# Design review of a minibinder against a Mesorhizobium DUF2285 domain-containing protein

Target, a DUF2285 domain-containing protein from Mesorhizobium sp.: MEDEDWIDNEAPELAGVTPYDVAHFPTYVVLLMAQDKGIDWRKVARATLNIDPERQPERARRVWASHLARARWLATSGCDRLRSDLLQ

Starting binder: QKETRRRRRVIRLFRKQLRKARRIARILLEEQGEEDPEEVEELYKSLEEFLDSDEFEVFIRAFARRA

The predicted pose of the binder on its target:
């Protein structure tokens, strides 16, 4: 009954990549690209998060903002971690 | 050399997920009520440029260490 398309209200706040992050990799990619293109967050939430922003506007905004923040953090912190690994 | 093989393996593992990301991007453009093929193509190019960026390289290597 439950599919892997489920999404939590808030993305993980852990320092390392989690299995949740791996499962939501396409979501993160689209969120980052859509933000760069300036696409309306409500359309992004409907298409990437499967949340209707007219029925659940507070949840749609919350999930969108939380997962976008996670994606940006991964794109930044991953760079720092890769530098550390390369110096090994 | 080891990093090149690990990078290729991660990209192969994420290939299906990247195809899903491209499909979602197409849906975003269609919701604007315009199915202009040139804008769809530009969006795909932007996604491919992101996938070639240093940021994505760092991003995907972080996932490779976890997997």
């Amino acid at each position: 009954m439950e599919d892997e398309d489920w999404i939590d209200n808030e993305a993980p706040e852990l320092a390392g990549v989690t299995p949740y992050d791996v499962a939501h990799f396409p979501t993160y990619v689209v969120l980052l690209m859509a933000q760069d293109k300036g696409i309306d967050w409500r359309k992004v939430a409907r298409a990437t998060l499967n949340i209707d922003p007219e029925r659940q506007p507070e949840r749609a905004r919350r999930v969108w903002a939380s997962h976008l923040a996670r994606a940006r953090w991964l794109a930044t912190s991953g760079c720092d971690r890769l530098r550390s690994d390369l110096l090994q | 050399q080891k990093e090149t093989r690990r990078r290729r393996r991660v990209i192969r593992l994420f290939r299906k997920q990247l195809r899903k990301a491209r499909r979602i991007a197409r849906i975003l453009l269609e919701e604007q009520g315009e199915e202009d093929p040139e804008e769809v193509e530009e969006l795909y190019k932007s996604l491919e440029e992101f996938l070639d960026s240093d940021e994505f390289e760092v991003f995907i290597r972080a996932f490779a260490r976890r997997a």

All structures and binding outcomes described here were computed, and none was measured experimentally.

Mutant 1. The binder's phenylalanine 14 was changed to tryptophan, glutamine 17 to valine, leucine 18 to tryptophan and glutamate 31 to tyrosine. Next to the starting design, this mutant was predicted to bind worse. Binder Phe14, Gln17 and Leu18 had all rested against target Phe25. The tryptophans may have crowded that ring, but the mutant could not be placed reliably.

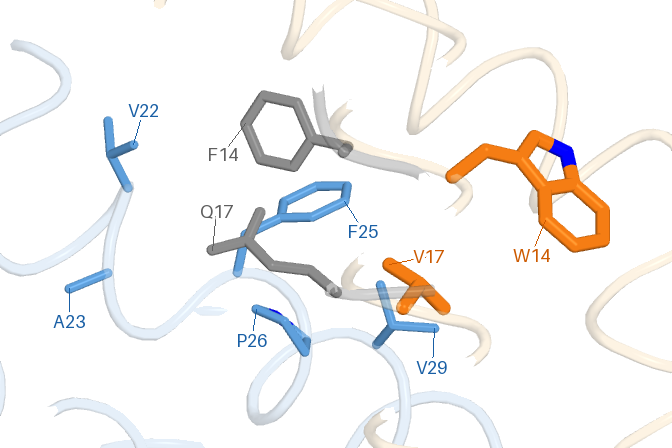
Glutamine 17 to valine and phenylalanine 14 to tryptophan near target Val22, Phe25 and Pro26, with old side chains gray, new ones orange and target residues blue. Here and below, any dashes link polar atoms that lie close in one sampled model; the description keeps to bonds found in a majority of the models.

Mutant 2. With leucine 28 to phenylalanine, phenylalanine 50 to leucine, phenylalanine 56 to methionine and arginine 65 to lysine, predicted binding appeared diminished. Binder Leu28 had nestled against target Lys43, Val44 and Ala47, and binder Phe56 against target Phe25. Either fit may have suffered, though no dependable structure emerged.

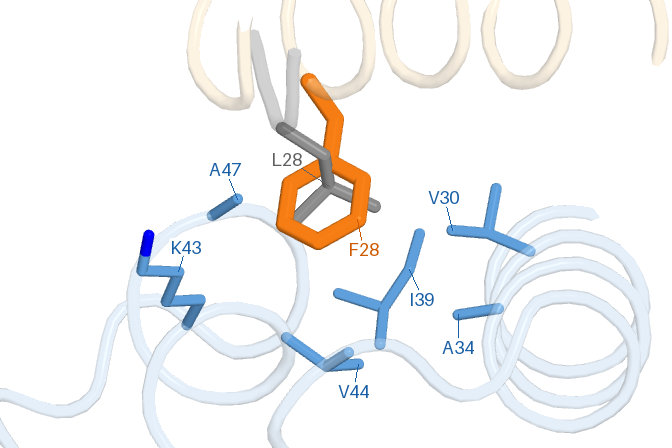
Leucine 28 to phenylalanine near target Lys43, Val44 and Ala47.

Mutant 3. The complex bearing lysine 20 to asparagine, leucine 43 to aspartate and phenylalanine 63 to valine was modelled as looser than with the running best. Its geometry was uncertain. Aspartate plausibly suited target Met33 poorly, while valine offered less surface than binder Phe63 for covering target Val17, Val22 and Phe25.

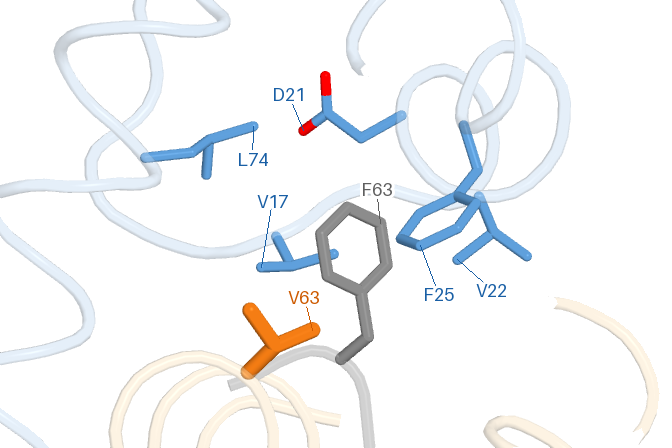
Phenylalanine 63 to valine, overlaid on the earlier pose, near target Val17, Val22 and Phe25.

Mutant 4. Grafting isoleucine 24 to leucine, valine 58 to aspartate and phenylalanine 63 to histidine onto the running best loosened its predicted grip. Binder Val58 had lain against target Gly78 and Cys79. Added polarity there and at binder position 63 may have been costly, but the new contacts remained unresolved.

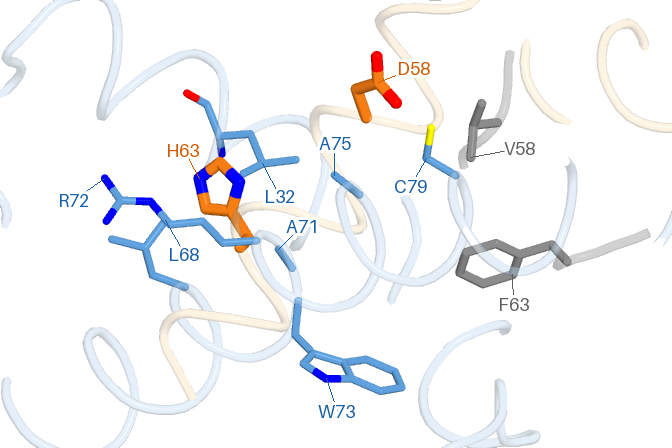
Phenylalanine 63 to histidine and valine 58 to aspartate, overlaid on the earlier pose, with target Leu32, Ala75 and Cys79.

Mutant 5. Carrying leucine 18 to glutamate, glutamate 31 to threonine, phenylalanine 56 to tryptophan and valine 58 to threonine, the binder was expected to attach less firmly. Binder Leu18 and Phe56 had both touched target Phe25, where charge or extra bulk was perhaps unwelcome. No trustworthy placement was available to check this.

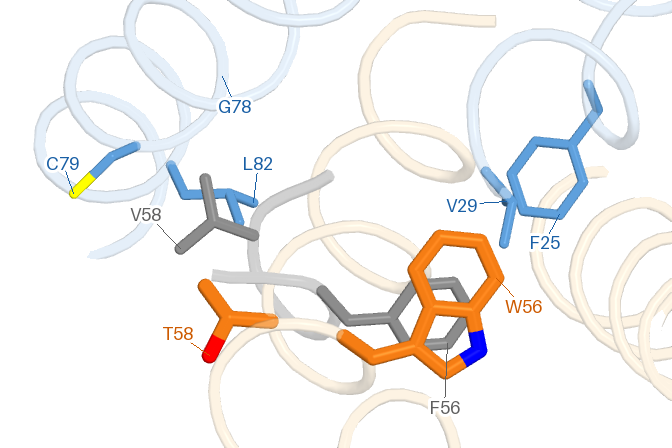
Valine 58 to threonine and phenylalanine 56 to tryptophan, overlaid on the earlier pose, near target Phe25, Gly78 and Cys79.

Mutant 6. After glutamine 17 to phenylalanine alone, predicted binding was reduced. The glutamine had hydrogen-bonded to the backbone of target Val22 and leaned on target Phe25 and Pro26. Phenylalanine could not supply that bond and may have been too bulky, although its position stayed uncertain.

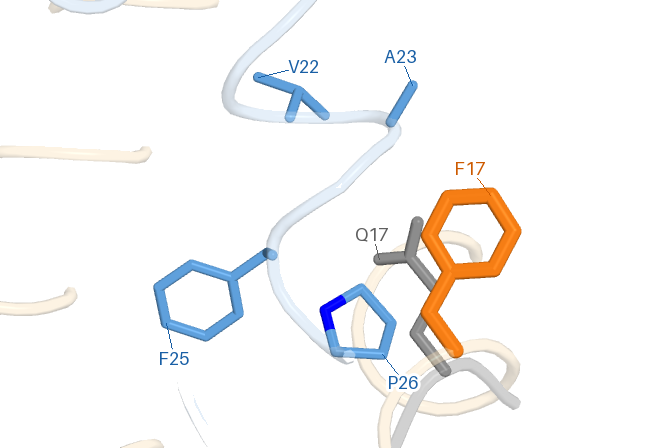
Glutamine 17 to phenylalanine near target Val22, Phe25 and Pro26.

Mutant 7. Next to the running best, the glutamine 17 to tyrosine mutant was predicted to bind worse. Again no reliable complex emerged. A hydroxyl capable of hydrogen bonding did not rescue the ring, suggesting that aromatic side chains fitted this spot poorly.

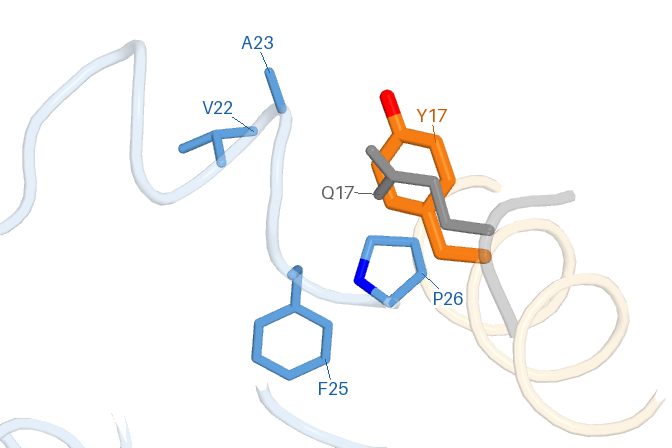
Glutamine 17 to tyrosine near target Val22, Phe25 and Pro26.

Mutant 8. In the presence of leucine 43 to tryptophan, predicted binding appeared greatly enhanced. The leucine had touched target Met33 and Lys37; tryptophan kept both and reached target Ile39. Its broad ring probably covered this patch more fully, including the lysine's nonpolar stem. Binder Ser46 also gained a hydrogen bond to target Lys37. This mutant became the running best.

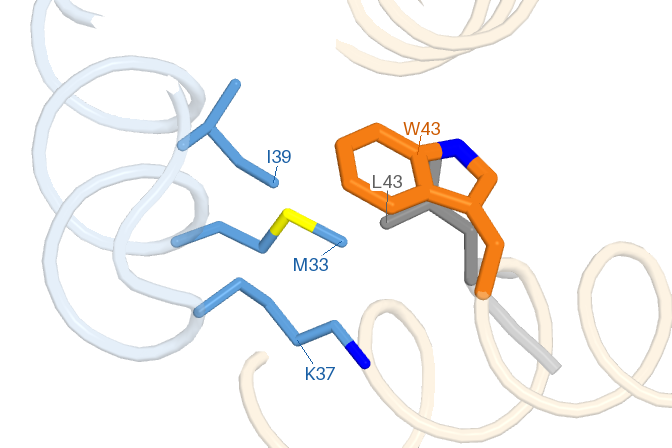
Leucine 43 to tryptophan near target Met33, Lys37 and Ile39.

Mutant 9. The complex bearing phenylalanine 50 to arginine was modelled as far looser than with the running best. In the Trp43 design, binder Phe50 had covered target Val29, Leu32 and Met33. Arginine instead hydrogen-bonded to the backbone of target Ala75, and the binder shifted. That bond apparently could not repay the lost hydrophobic packing.

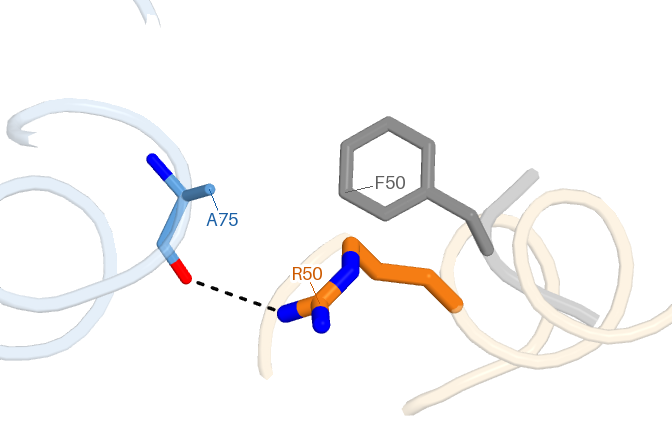
Phenylalanine 50 to arginine near target Ala75, with the old binder overlaid on the new pose.

Mutant 10. Adding glutamate 42 to glutamine, leucine 47 to methionine, phenylalanine 50 to tyrosine and arginine 66 to glutamate greatly loosened the predicted grip. The binder moved, and its residues 47 and 50 left target Met33 for target Val29 and Phe25, respectively. Binder Gln17 also lost its hydrogen bond. Reduced coverage of the target methionine may have contributed.

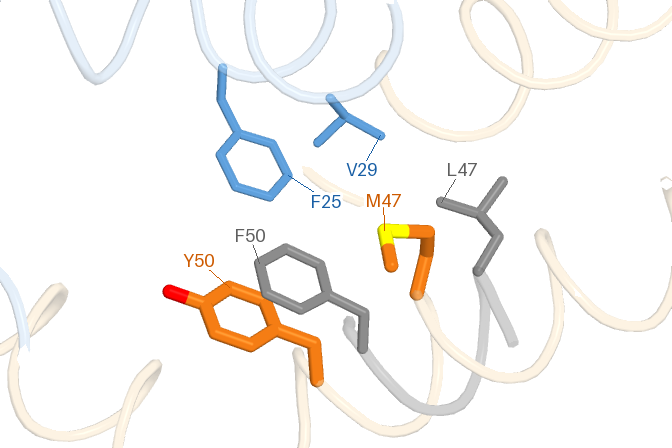
Phenylalanine 50 to tyrosine and leucine 47 to methionine near target Phe25 and Val29, with the old binder overlaid on the new pose.

Mutant 11. Carrying isoleucine 24 to leucine, phenylalanine 50 to arginine and phenylalanine 59 to tyrosine, the binder was expected to attach far less firmly. In the shifted complex, binder Leu24 lacked isoleucine's contacts with target Val30 and Thr48, and binder Arg50 found no stable partner. Binder Tyr59 hydrogen-bonded to the backbone of target Leu74. Given mutant 9, the arginine could have accounted for the decline.

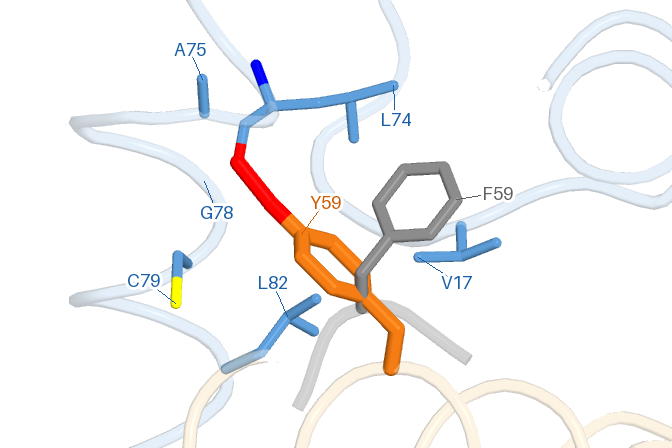
Phenylalanine 59 to tyrosine near target Val17, Leu74 and Leu82, with the old binder overlaid on the new pose.

Mutant 12. After leucine 18 to methionine, lysine 20 to alanine, glutamate 55 to valine and phenylalanine 63 to isoleucine, predicted binding was sharply reduced. Binder Phe63 had spanned a patch including target Val17, Val22, Phe25 and Tyr28. Losing that ring may have outweighed any relief of repulsion between binder Glu55 and target Asp36, but the new arrangement was unclear.

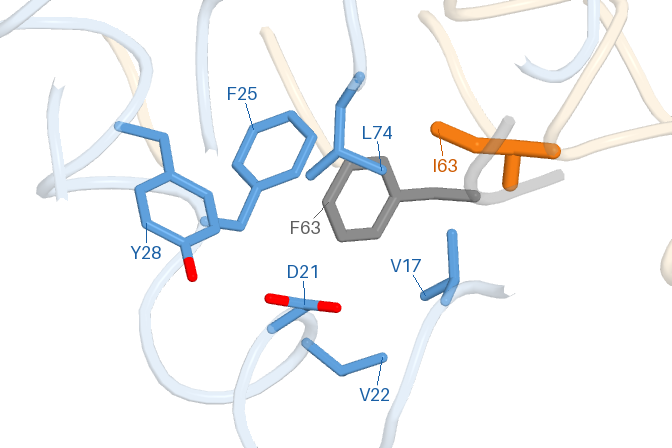
Phenylalanine 63 to isoleucine, overlaid on the earlier pose, near target Val17, Val22, Phe25 and Tyr28.

Mutant 13. Next to the running best, the mutant with tryptophan 43 to asparagine, serine 46 to tyrosine and valine 58 to methionine was predicted to bind far worse. The binder shifted: its Asn43 only grazed target Met33, its Tyr46 lacked serine's bond to target Lys37, and its Met58 reached target Leu86. Removal of the tryptophan was a plausible cause, though not isolated.

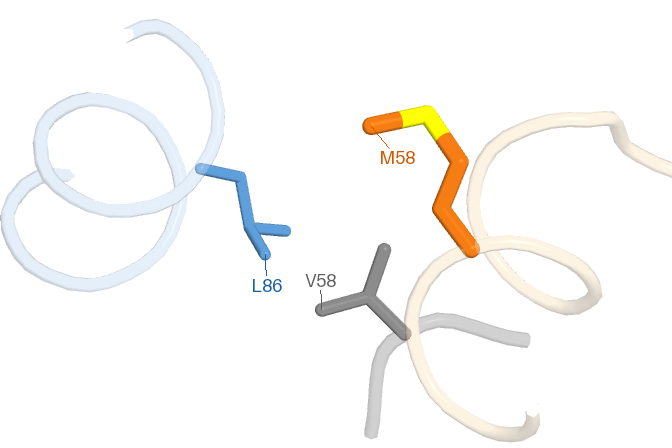
Valine 58 to methionine near target Leu86, with the old binder overlaid on the new pose.

Mutant 14. With phenylalanine 14 to arginine, leucine 51 to phenylalanine and phenylalanine 59 to tyrosine, predicted binding appeared enhanced. Binder Tyr59 kept phenylalanine's packing against target Phe25 and Leu74, adding hydrogen bonds to the backbone of target Leu74 and Ala75. Binder Phe51 settled against target Val29, which leucine had only brushed, while binder residue 14 lost contact with target Phe25. The binder shifted, and its Glu39 and Glu42 formed salt bridges with target Lys37. All three substitutions were carried forward, their separate contributions unknown.

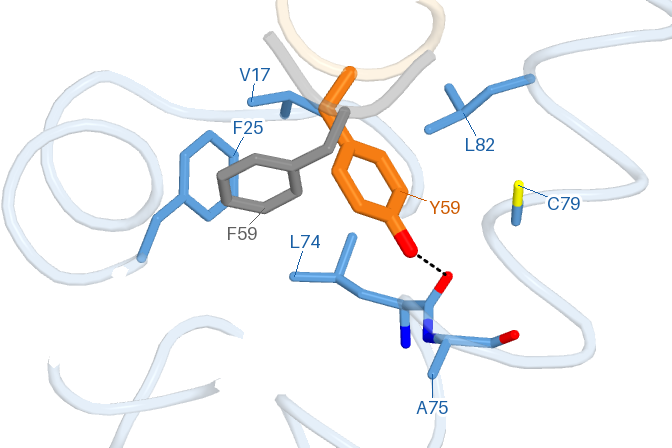
Phenylalanine 59 to tyrosine near target Phe25, Leu74 and Ala75, with the old binder overlaid on the new pose.

Mutant 15. The complex bearing lysine 20 to leucine, tryptophan 43 to isoleucine and glutamate 55 to tyrosine was modelled as far looser than with the running best. Binder Trp43 had covered target Met33, Ala34, Lys37 and Ile39. Isoleucine probably could not span that surface, although the mutant's placement was too uncertain to tell.

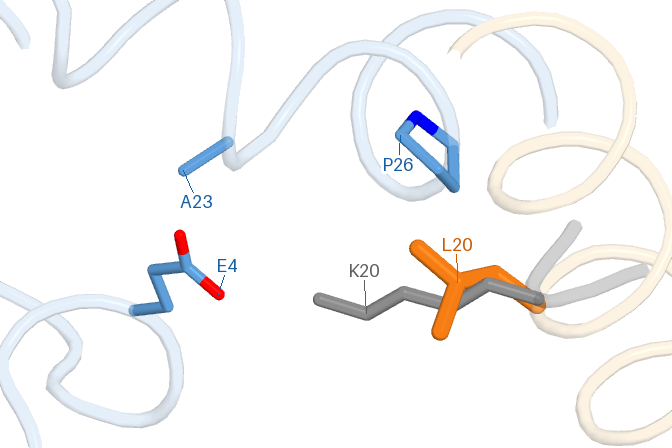
Lysine 20 to leucine, overlaid on the earlier pose, near target Glu4, Ala23 and Pro26.

Mutant 16. Grafting glutamine 17 to leucine, lysine 20 to arginine, isoleucine 27 to glutamine and leucine 47 to valine onto the running best improved its predicted grip. Binder Leu17 and Arg20 stayed against target Pro26, but the hydrogen bond to target Val22 disappeared, suggesting it was dispensable. Binder Gln27 only skimmed target Ala47, and binder Val47 kept target Met33 while losing target Val29. These thinner contacts did not explain the gain. All four substitutions were kept.

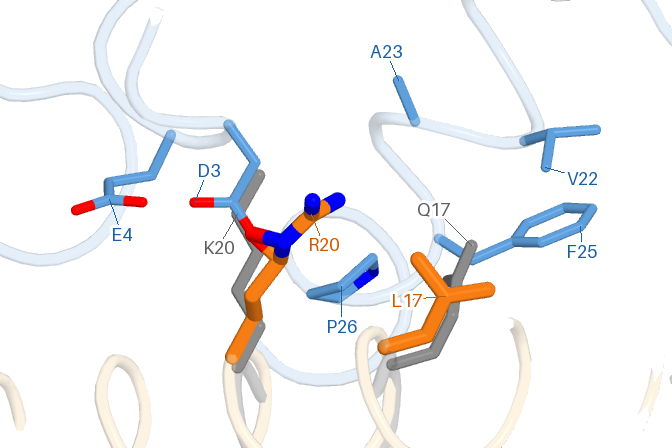
Lysine 20 to arginine and glutamine 17 to leucine near target Glu4, Val22 and Pro26.

Mutant 16, which inherited the substitutions of mutants 8 and 14, was the best overall and was predicted to bind far better than the start. Its sequence was: QKETRRRRRVIRLRRKLLRRARRIARQLLEEQGEEDPEEVEEWYKSVEEFFDSDEFEVYIRAFARRA

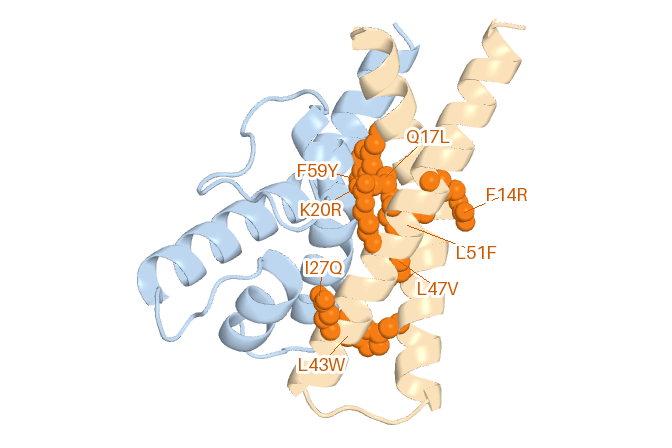
The final complex, with the target pale blue, the binder pale orange and side chains differing from the start as orange spheres.

The predictions favored broad hydrophobic coverage of the target helix carrying Phe25, Pro26, Val29 and Met33. Single substitutions gave the clearest evidence: tryptophan over leucine at binder position 43, against target Met33, Lys37 and Ile39, and phenylalanine over arginine at binder position 50, against target Val29. Combined substitutions more tentatively supported binder Phe51 beside target Phe25, binder Phe63 against target Val17 and Val22, and binder Tyr59, which paired ring packing with a hydrogen bond to the backbone of target Leu74.

The favored binder also placed aliphatic Leu17 and Ile24 on target Pro26, its Leu28 near target Val44, and its acidic Glu39 and Glu42 opposite target Lys37. On the binder, the predictions argued against phenylalanine or tyrosine at 17 and arginine at 50 and, less certainly, against smaller or more polar side chains at 43 and 63.